# A minibinder for the helical face of tubulin-specific chaperone A

The binder covers a largely helical surface of tubulin-specific chaperone A from Spirurina, a strip of leucines, isoleucines and methionine bordered by polar side chains. It has 90 residues in three helices, of which the second and third face the target.

Target sequence, possibly a single domain: MTSESVLKLVGIKTGVVKRLYKELAAYEKEVEKETVELEKLKTESSSDEFRIKKQAELLQLVDSNMILLEGTDQLNAAMEQINAKISSN

Starting binder: SMIDRLLDEVEKLLEKFESLVDELASGKAGPGAEEKIAKSMKKLVSAIIKTYRRMMRTGKASAKQIKRLARLMARALDRMMQVLDILDNQ

Here is the predicted structure of the unmutated complex.
Amino acid sequence: MTSESVLKLVGIKTGVVKRLYKELAAYEKEVEKETVELEKLKTESSSDEFRIKKQAELLQLVDSNMILLEGTDQLNAAMEQINAKISSN
Amino acid sequence: SMIDRLLDEVEKLLEKFESLVDELASGKAGPGAEEKIAKSMKKLVSAIIKTYRRMMRTGKASAKQIKRLARLMARALDRMMQVLDILDNQ
């Protein structure tokens, strides 16, 4: 029996789930921040408002993409372990 | 949208995978259950990665779509961890 294997399993689940929920919490805080910035932008031209909103959306996508990329890595790692276990039986 | 259709397919594959995991966990799985799980898992993970790559390639995923994929990933990983736990206790 390998305690390292058990720790890796816990680490995969804890890390990915915590990371995904951290991204959700960060999204909620970014929405609050954008609400304040939107009030500021309402005193400017509509074309500036559109460009600033699109930039904020792109920044959120970049951050979320990093989280999703980590998720795909964890899914691949878990799949490799499952396949190895099935093959060793 | 195309991303929504991919997300729907991921969810459908996840429900199938979860059903197979439920059978394994209950002790009611018959011969070949591990091979069925491996096959279902491969399809599910492939669909998740395909959806992720489509989001990156197009740059058009909404915050809702990204959040939905993240939730589907978390569900999938939870169930895969359950499978590992079951296999470790055999």
């Amino acid at each position: 029996m390998t305690s390292e294997s058990v720790l890796k399993l816990v680490g995969i689940k804890t890390g990915v789930v915590k990371r995904l929920y951290k991204e959700l919490a960060a999204y909620e805080k970014e929405v609050e921040k954008e609400t304040v910035e939107l009030e500021k932008l309402k005193t400017e031209s509509s074309s500036d408002e559109f460009r600033i909103k699109k930039q904020a959306e792109l920044l959120q996508l970049v951050d979320s993409n990093m989280i999703l990329l980590e998720g795909t890595d964890q899914l691949n790692a878990a799949m490799e372990q499952i396949n190895a276990k099935i093959s060793s039986n | 949208s195309m991303i929504d259709r991919l997300l729907d397919e991921v969810e459908k594959l996840l429900e199938k995978f979860e059903s197979l995991v439920d059978e394994l966990a209950s002790g009611k799985a018959g011969p070949g259950a591990e091979e069925k799980i491996a096959k279902s898992m491969k399809k599910l993970v492939s669909a998740i990665i395909k959806t992720y790559r489509r989001m990156m390639r197009t740059g058009k995923a909404s915050a809702k779509q990204i959040k939905r994929l993240a939730r589907l990933m978390a569900r999938a990983l939870d169930r895969m961890m359950q499978v590992l736990d079951i296999l470790d206790n055999q």

Nothing here is measured: the structures are modelled, and every effect rests on a computed rating of the interface. Each round mutates the reference, meaning the best design so far, which is kept unless a new one is named. Mutations always belong to the binder.

## Along the hydrophobic strip

Round 1. Binder M41 rests on target M79 and I82, while A74 has no steady contact. What do M41V and A74F do?

Prediction: The pair is expected to reduce affinity. The shorter V41 only grazes its partners, and F74 reaches target V17 and Y21. Either thinner packing or the added ring could be responsible.

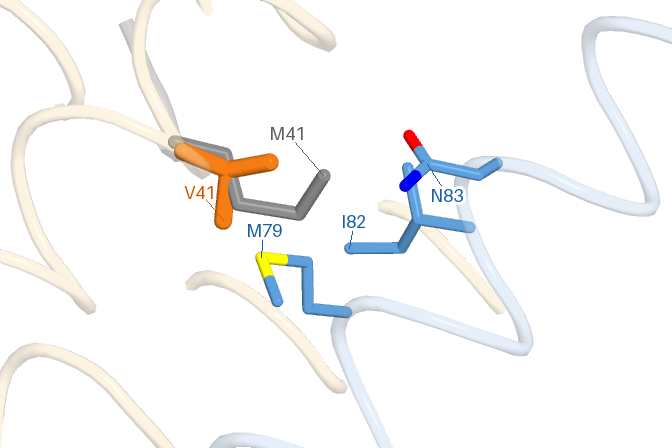
M41V beside target M79, I82 and N83, with the old side chain gray, the new one orange and target residues blue. In every panel, a dashed line is a polar contact in that particular model; the text goes by what most predictions agree on, which may be fewer bonds.

Round 2. Binder I66 lies against target L61, S64 and L68, A70 grazes L68, and M73 meets L68, G71 and L75. How do I66Q, A70H and M73F fare?

Prediction: A large loss, with no reliable pose to inspect. All three surround target L68, so added bulk or polarity there may disturb the fit.

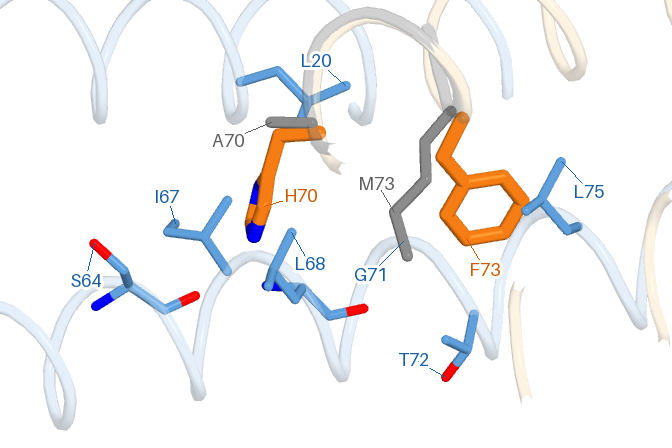
M73F and A70H overlaid on the earlier pose, near target I67, L68, G71 and L75.

Round 3. Binder L77 touches target V16, Q74 and L75, M81 touches L9 and K13, and L84 touches L9, Q81 and I82. What follows from L77Y, M81N and L84M?

Prediction: Affinity is expected to fall. Y77 trades target V16 for A78, N81 has no steady partner, and M84 keeps only Q81 and I82. Lost packing against the target's first helix may contribute.

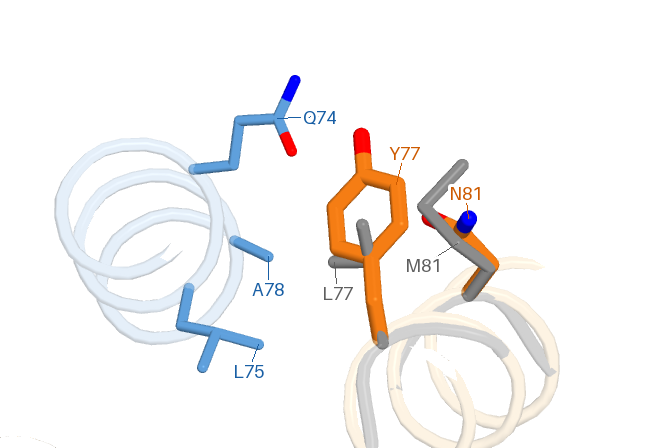
L77Y and M81N near target Q74, L75 and A78, with the old binder overlaid on the new pose.

Round 4. Binder E34 sits on target I86, and M55 brushes L68. What about E34I with M55W?

Prediction: A loss of affinity. I34 keeps the same partner, and W55 packs against target N65 and L68. The contacts do not explain the decline.

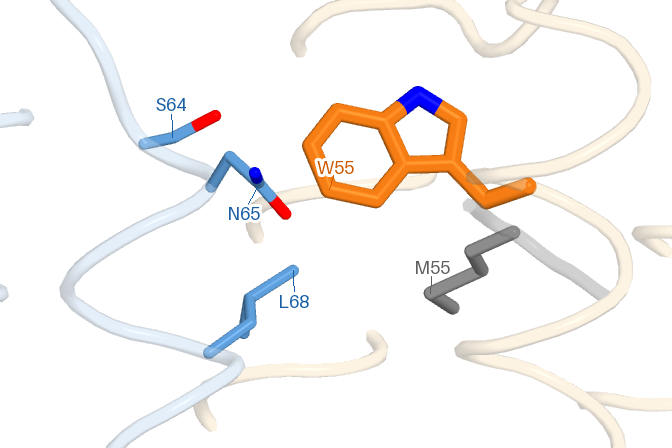
M55W with target S64, N65 and L68.

## The binder's third helix and its neighbors

Round 5. Binder I66 contacts target L61, S64 and L68, which A70 only just reaches. What happens with I66H and A70E?

Prediction: Together they are expected to enhance affinity, and this design becomes the reference. H66 keeps those partners and adds hydrogen bonds to target S64 and N65, while E70 packs on I67 and L68. Side chains that combine packing with polar tips plausibly suit this mixed surface.

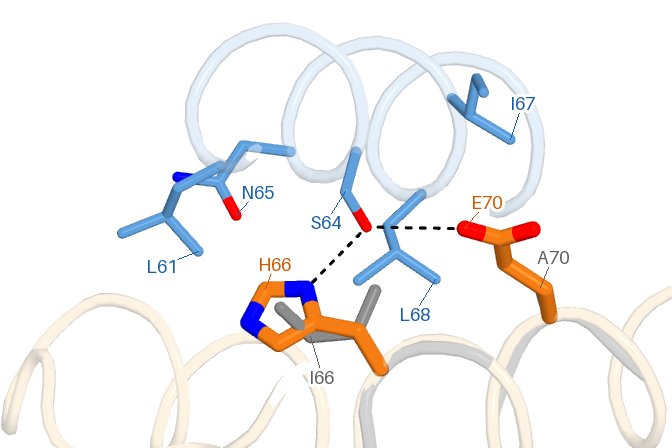
I66H and A70E near target L61, S64, N65, I67 and L68, with the old binder overlaid on the new pose.

Round 6. Binder E70 lies on target I67 and L68, and M80 sits among L75, A78, M79 and I82. Where do E70N and M80R lead?

Prediction: To a large loss, without a dependable pose. Burying arginine's charge in a hydrophobic patch is a likely cost, though the shorter N70 may share the blame.

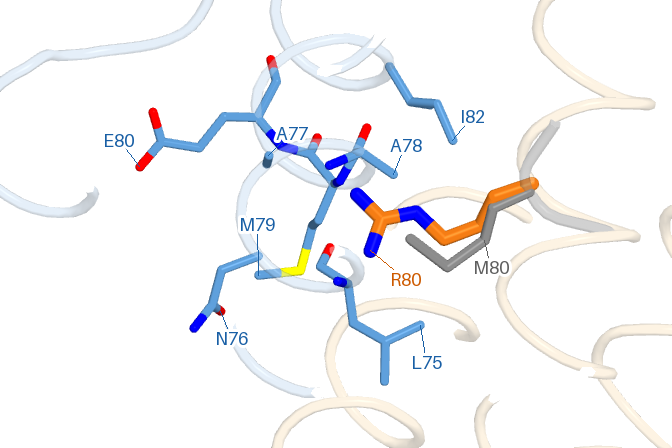
M80R overlaid on the earlier pose, near target L75, A78, M79 and I82.

Round 7. Binder M80 occupies that same patch, while M81 has no steady contact in this reference. What is the effect of M80W and M81W?

Prediction: Affinity is expected to drop sharply, and the binder cannot be placed with confidence. Tryptophan is hydrophobic, but two such large rings may hold the helices apart.

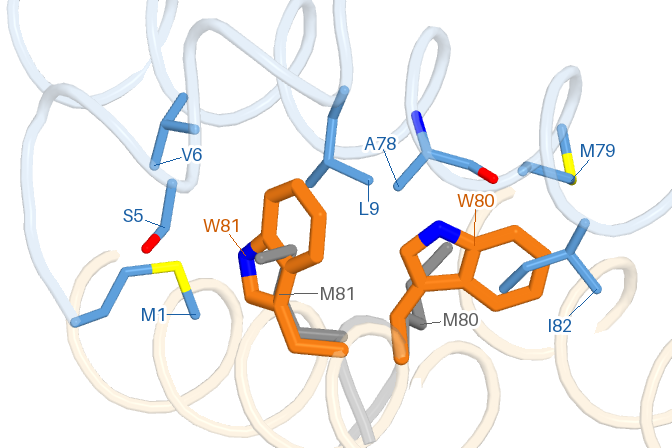
M80W and M81W overlaid on the earlier pose, near target L9, A78, M79 and I82.

Round 8. Binder A38 skims target N83 and I86, and E70 rests on I67 and L68. How does the design respond to A38L and E70M?

Prediction: With a loss. L38 packs on both its neighbors, and M70 adds target L24 and S64. The pose shifts, however: binder K67 gains a salt bridge to target E28, but binder H66 loses its hydrogen bond to target S64. The extra packing may come at the expense of the earlier alignment.

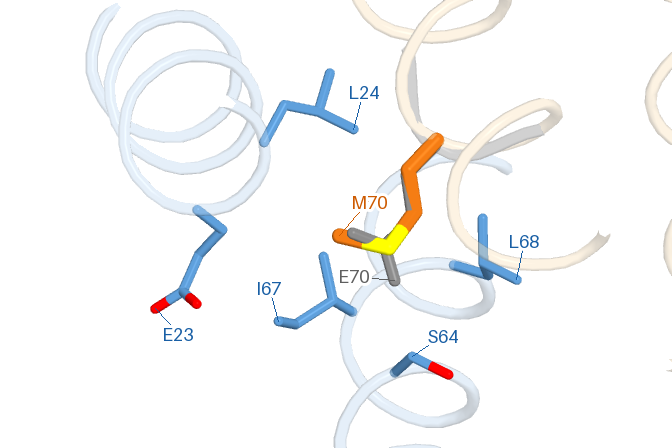
E70M near target L24, S64, I67 and L68, with the old binder overlaid on the new pose.

## Around target L68 and I82

Round 9. Binder Y52 covers target L68, L69 and T72, and M80 contacts L75, A78, M79 and I82. What comes of Y52H and M80L?

Prediction: A gain in affinity, and both mutations enter the reference. H52 keeps target L68 and L69 and hydrogen-bonds to N65. L80 keeps all its predecessor's partners except M79, and binder L84 now reaches target A78. The new bond, a snugger hydrophobic fit, or both could account for it.

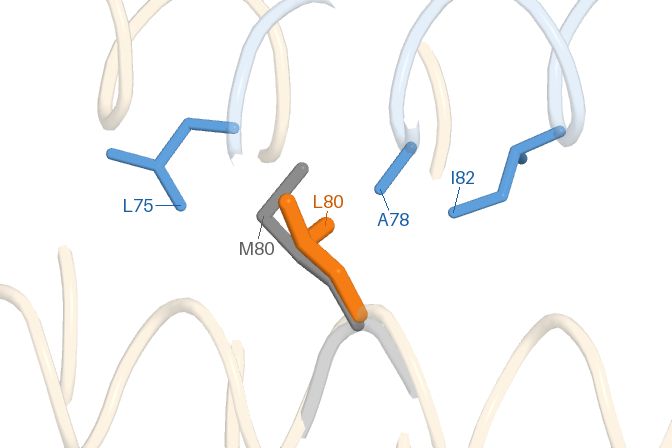
M80L near target L75, A78 and I82, with the old binder overlaid on the new pose.

Round 10. Binder E34 touches target I86, R57 has no steady partner, and L80 meets target L75, A78 and I82. What do E34P, R57K and L80I bring?

Prediction: They are expected to reduce affinity. P34 and K57 leave their contacts unchanged, but I80 loses target L75. Isoleucine's branch near the backbone may fit less well, and proline may strain the second helix.

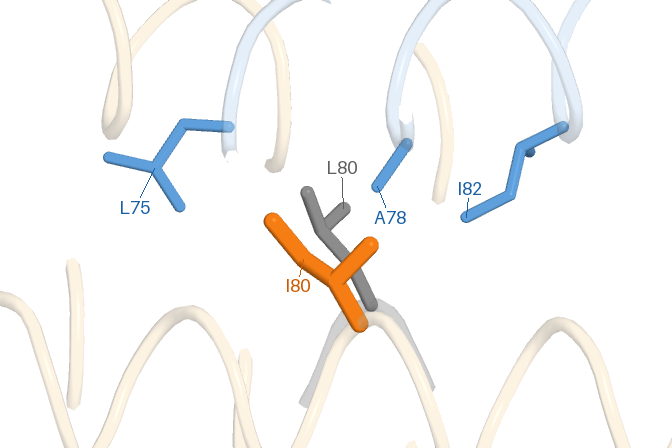
L80I with target L75, A78 and I82.

Round 11. Binder E70 now hydrogen-bonds to target S64 as well as touching I67 and L68. Binder A76 grazes target L75, and V83 contacts I82. What results from E70Q, A76G and V83A?

Prediction: A large loss, leaving no trustworthy pose. Glycine can destabilize a helix, alanine offers less packing, and glutamine removes a charge, so any could contribute.

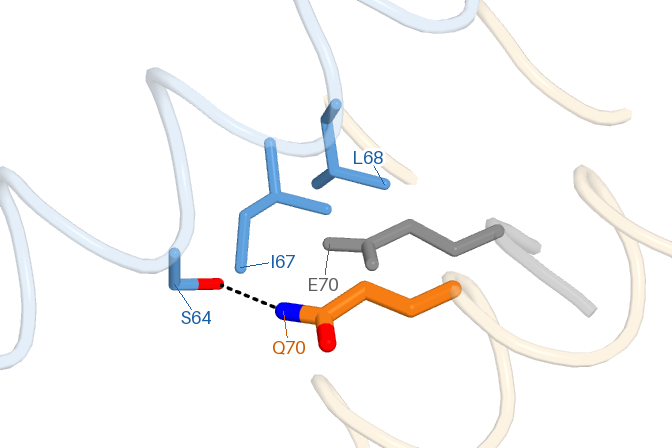
E70Q with target S64, I67 and L68.

Round 12. Binder A63 has no steady contact, H66 touches target L61 and hydrogen-bonds to S64, and L84 meets A78, Q81, I82 and K85. How do A63L, H66F and L84I perform?

Prediction: The trio is expected to enhance affinity and forms the new reference. L63 reaches target Q60 and L61, F66 packs on L61, N65 and L68, and I84 keeps all but K85. Better hydrophobic cover around target L61 is a plausible cause.

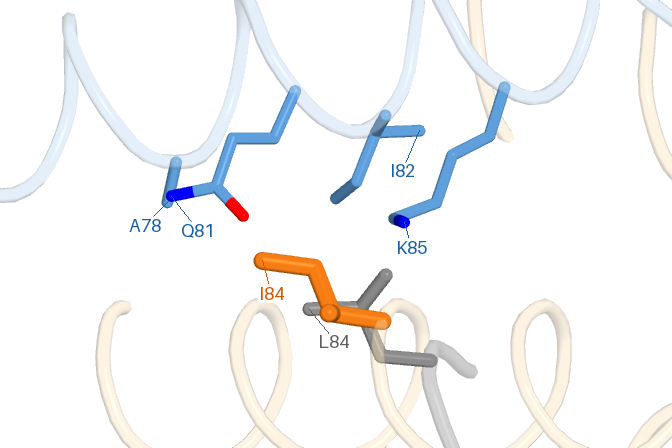
L84I with target A78, Q81, I82 and K85.

## The two ends of the interface

Round 13. Binder E35 has no steady partner, and M41 lies on target M79 and I82. What do E35Q and M41G do?

Prediction: Affinity stays about level. Q35 brushes target I86 and G41 hardly reaches M79, while binder L80 and L87 pick up target M79 and I82, perhaps compensating. This casts suspicion on A74F in round 1, although the reference differed then.

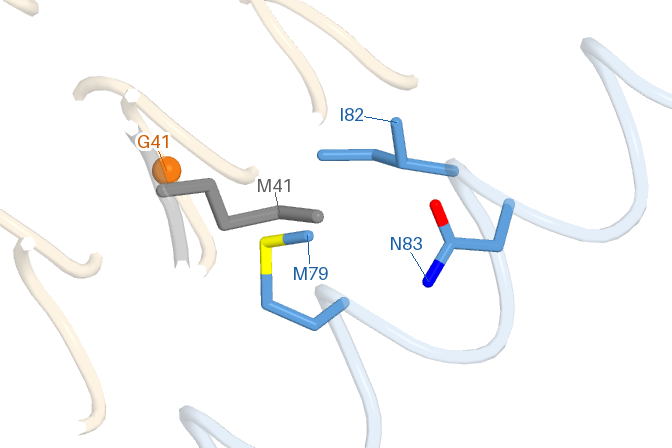
M41G with target M79, I82 and N83.

Round 14. Binder K12 has no steady contact, E34 touches target I86, and F66 meets L61, N65 and L68. What about K12R, E34K and F66H?

Prediction: Little change. R12 stays clear and K34 keeps target I86. H66 touches target L61 and hydrogen-bonds to S64, which may offset the lost packing. The gain in round 12 may therefore owe more to binder L63 or I84.

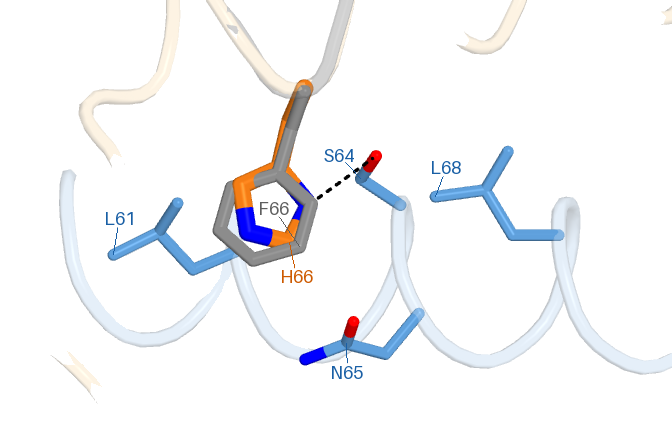
F66H with target L61, S64, N65 and L68.

Round 15. Binder A38 grazes target N83 and I86, while H52 hydrogen-bonds to N65 and packs on L68 and L69. How do A38V and H52R fare?

Prediction: Affinity is expected to decline. V38 still makes only glancing contact, and R52 keeps histidine's interactions and adds a salt bridge to target E23. The contacts offer no explanation, though both rounds that enlarge binder A38 bring predicted losses.

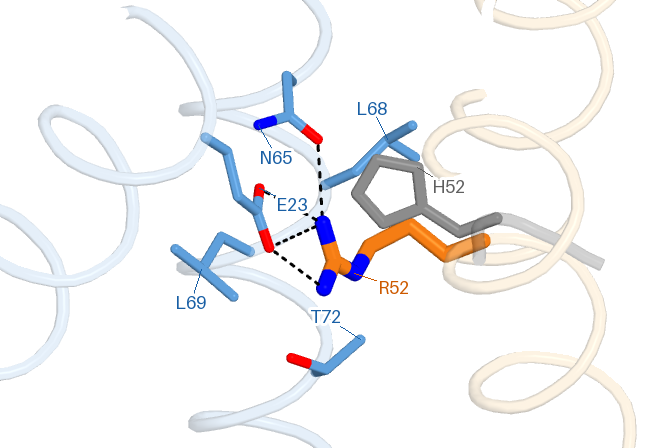
H52R with target E23, N65, L68 and L69.

Round 16. Binder M41 contacts target M79 and I82, M56 contacts L24 and N65, and F66 contacts L61, N65 and L68. What follows from M41G, M56Q and F66H?

Prediction: No clear difference. G41 gives up most of its contact, and binder L80 again reaches target M79. Q56 hydrogen-bonds to target Y27 and H66 to S64, so polar contacts may stand in for packing.

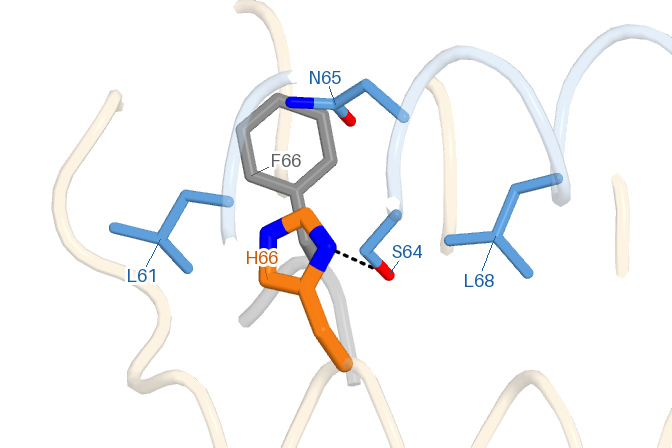
F66H beside target L61, S64, N65 and L68.

Round 17. Binder E34 rests on target I86, M41 on M79 and I82, and M56 on L24 and N65. What happens with E34K, M41G and M56Q?

Prediction: Affinity is essentially unchanged. K34 keeps target I86, Q56 now hydrogen-bonds to N65, and binder L80 and L87 cover the residues that G41 largely leaves. These positions seem tolerant of such swaps.

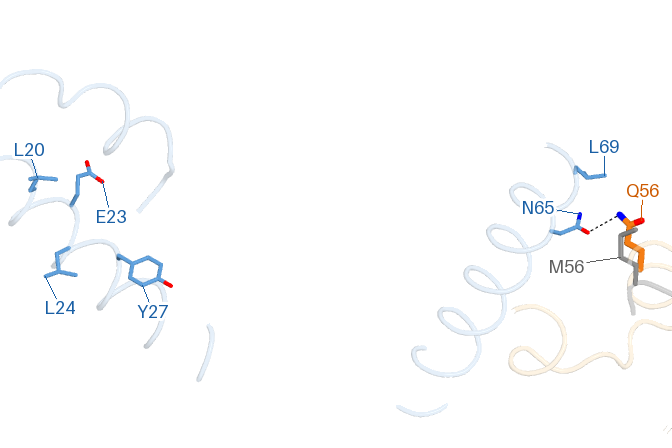
M56Q with target L24, Y27 and N65.

Round 18. Binder L63 packs on target Q60 and L61, and D88 forms a salt bridge with K85. What is the effect of L63K and D88L?

Prediction: A large loss. K63 only brushes target Q60, and L88 scarcely reaches K85. Hydrophobic packing at one end and a charge pair at the other disappear together, so their shares cannot be separated.

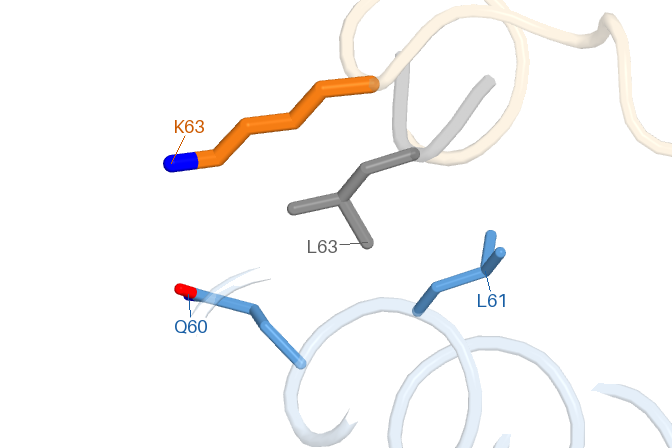
L63K with target Q60 and L61.

## The whole interface

The best design comes from round 12 and carries Y52H, A63L, I66F, A70E, M80L and L84I. Its modelled interface is confident, with a large predicted gain over the start.

Final binder: SMIDRLLDEVEKLLEKFESLVDELASGKAGPGAEEKIAKSMKKLVSAIIKTHRRMMRTGKASLKQFKRLERLMARALDRLMQVIDILDNQ

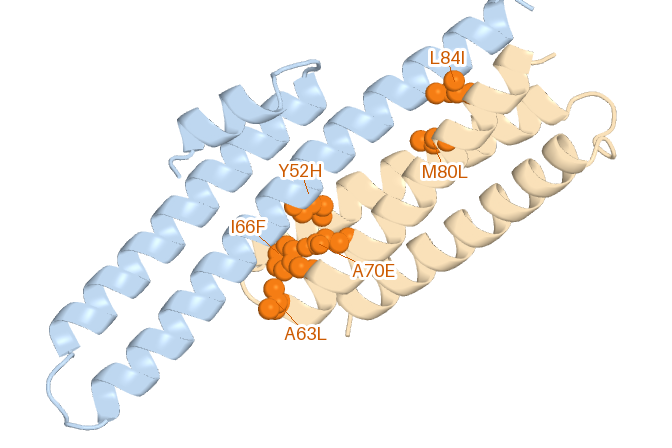
The final complex, with the target pale blue, the binder pale orange and side chains that differ from the start as orange spheres.

The predictions favor medium-sized hydrophobic side chains along the target's strip from L68 through L75 to I82, supplied by binder M73, L77, L80, V83 and I84. Leucine is the favored choice at binder position 80, where designs with arginine, tryptophan or isoleucine all lose ground, though always alongside other mutations.

Around target L61, S64 and N65, they favor packing mixed with hydrogen bonding: histidine at binder position 52, leucine at 63, phenylalanine or histidine at 66, and glutamate at 70. Binder D88 pairs with target K85 and appears worth keeping. Binder R53 and R57 form salt bridges with target E23, although both lie near the like charge of R19.

There is more freedom at binder positions 34, 41 and 56, which tolerate lysine, glycine and glutamine respectively. The predictions argue against charge or great bulk in the hydrophobic center, enlarging binder A38, replacing E70, and giving up L63 and D88 together. Extra contacts alone do not ensure a predicted gain.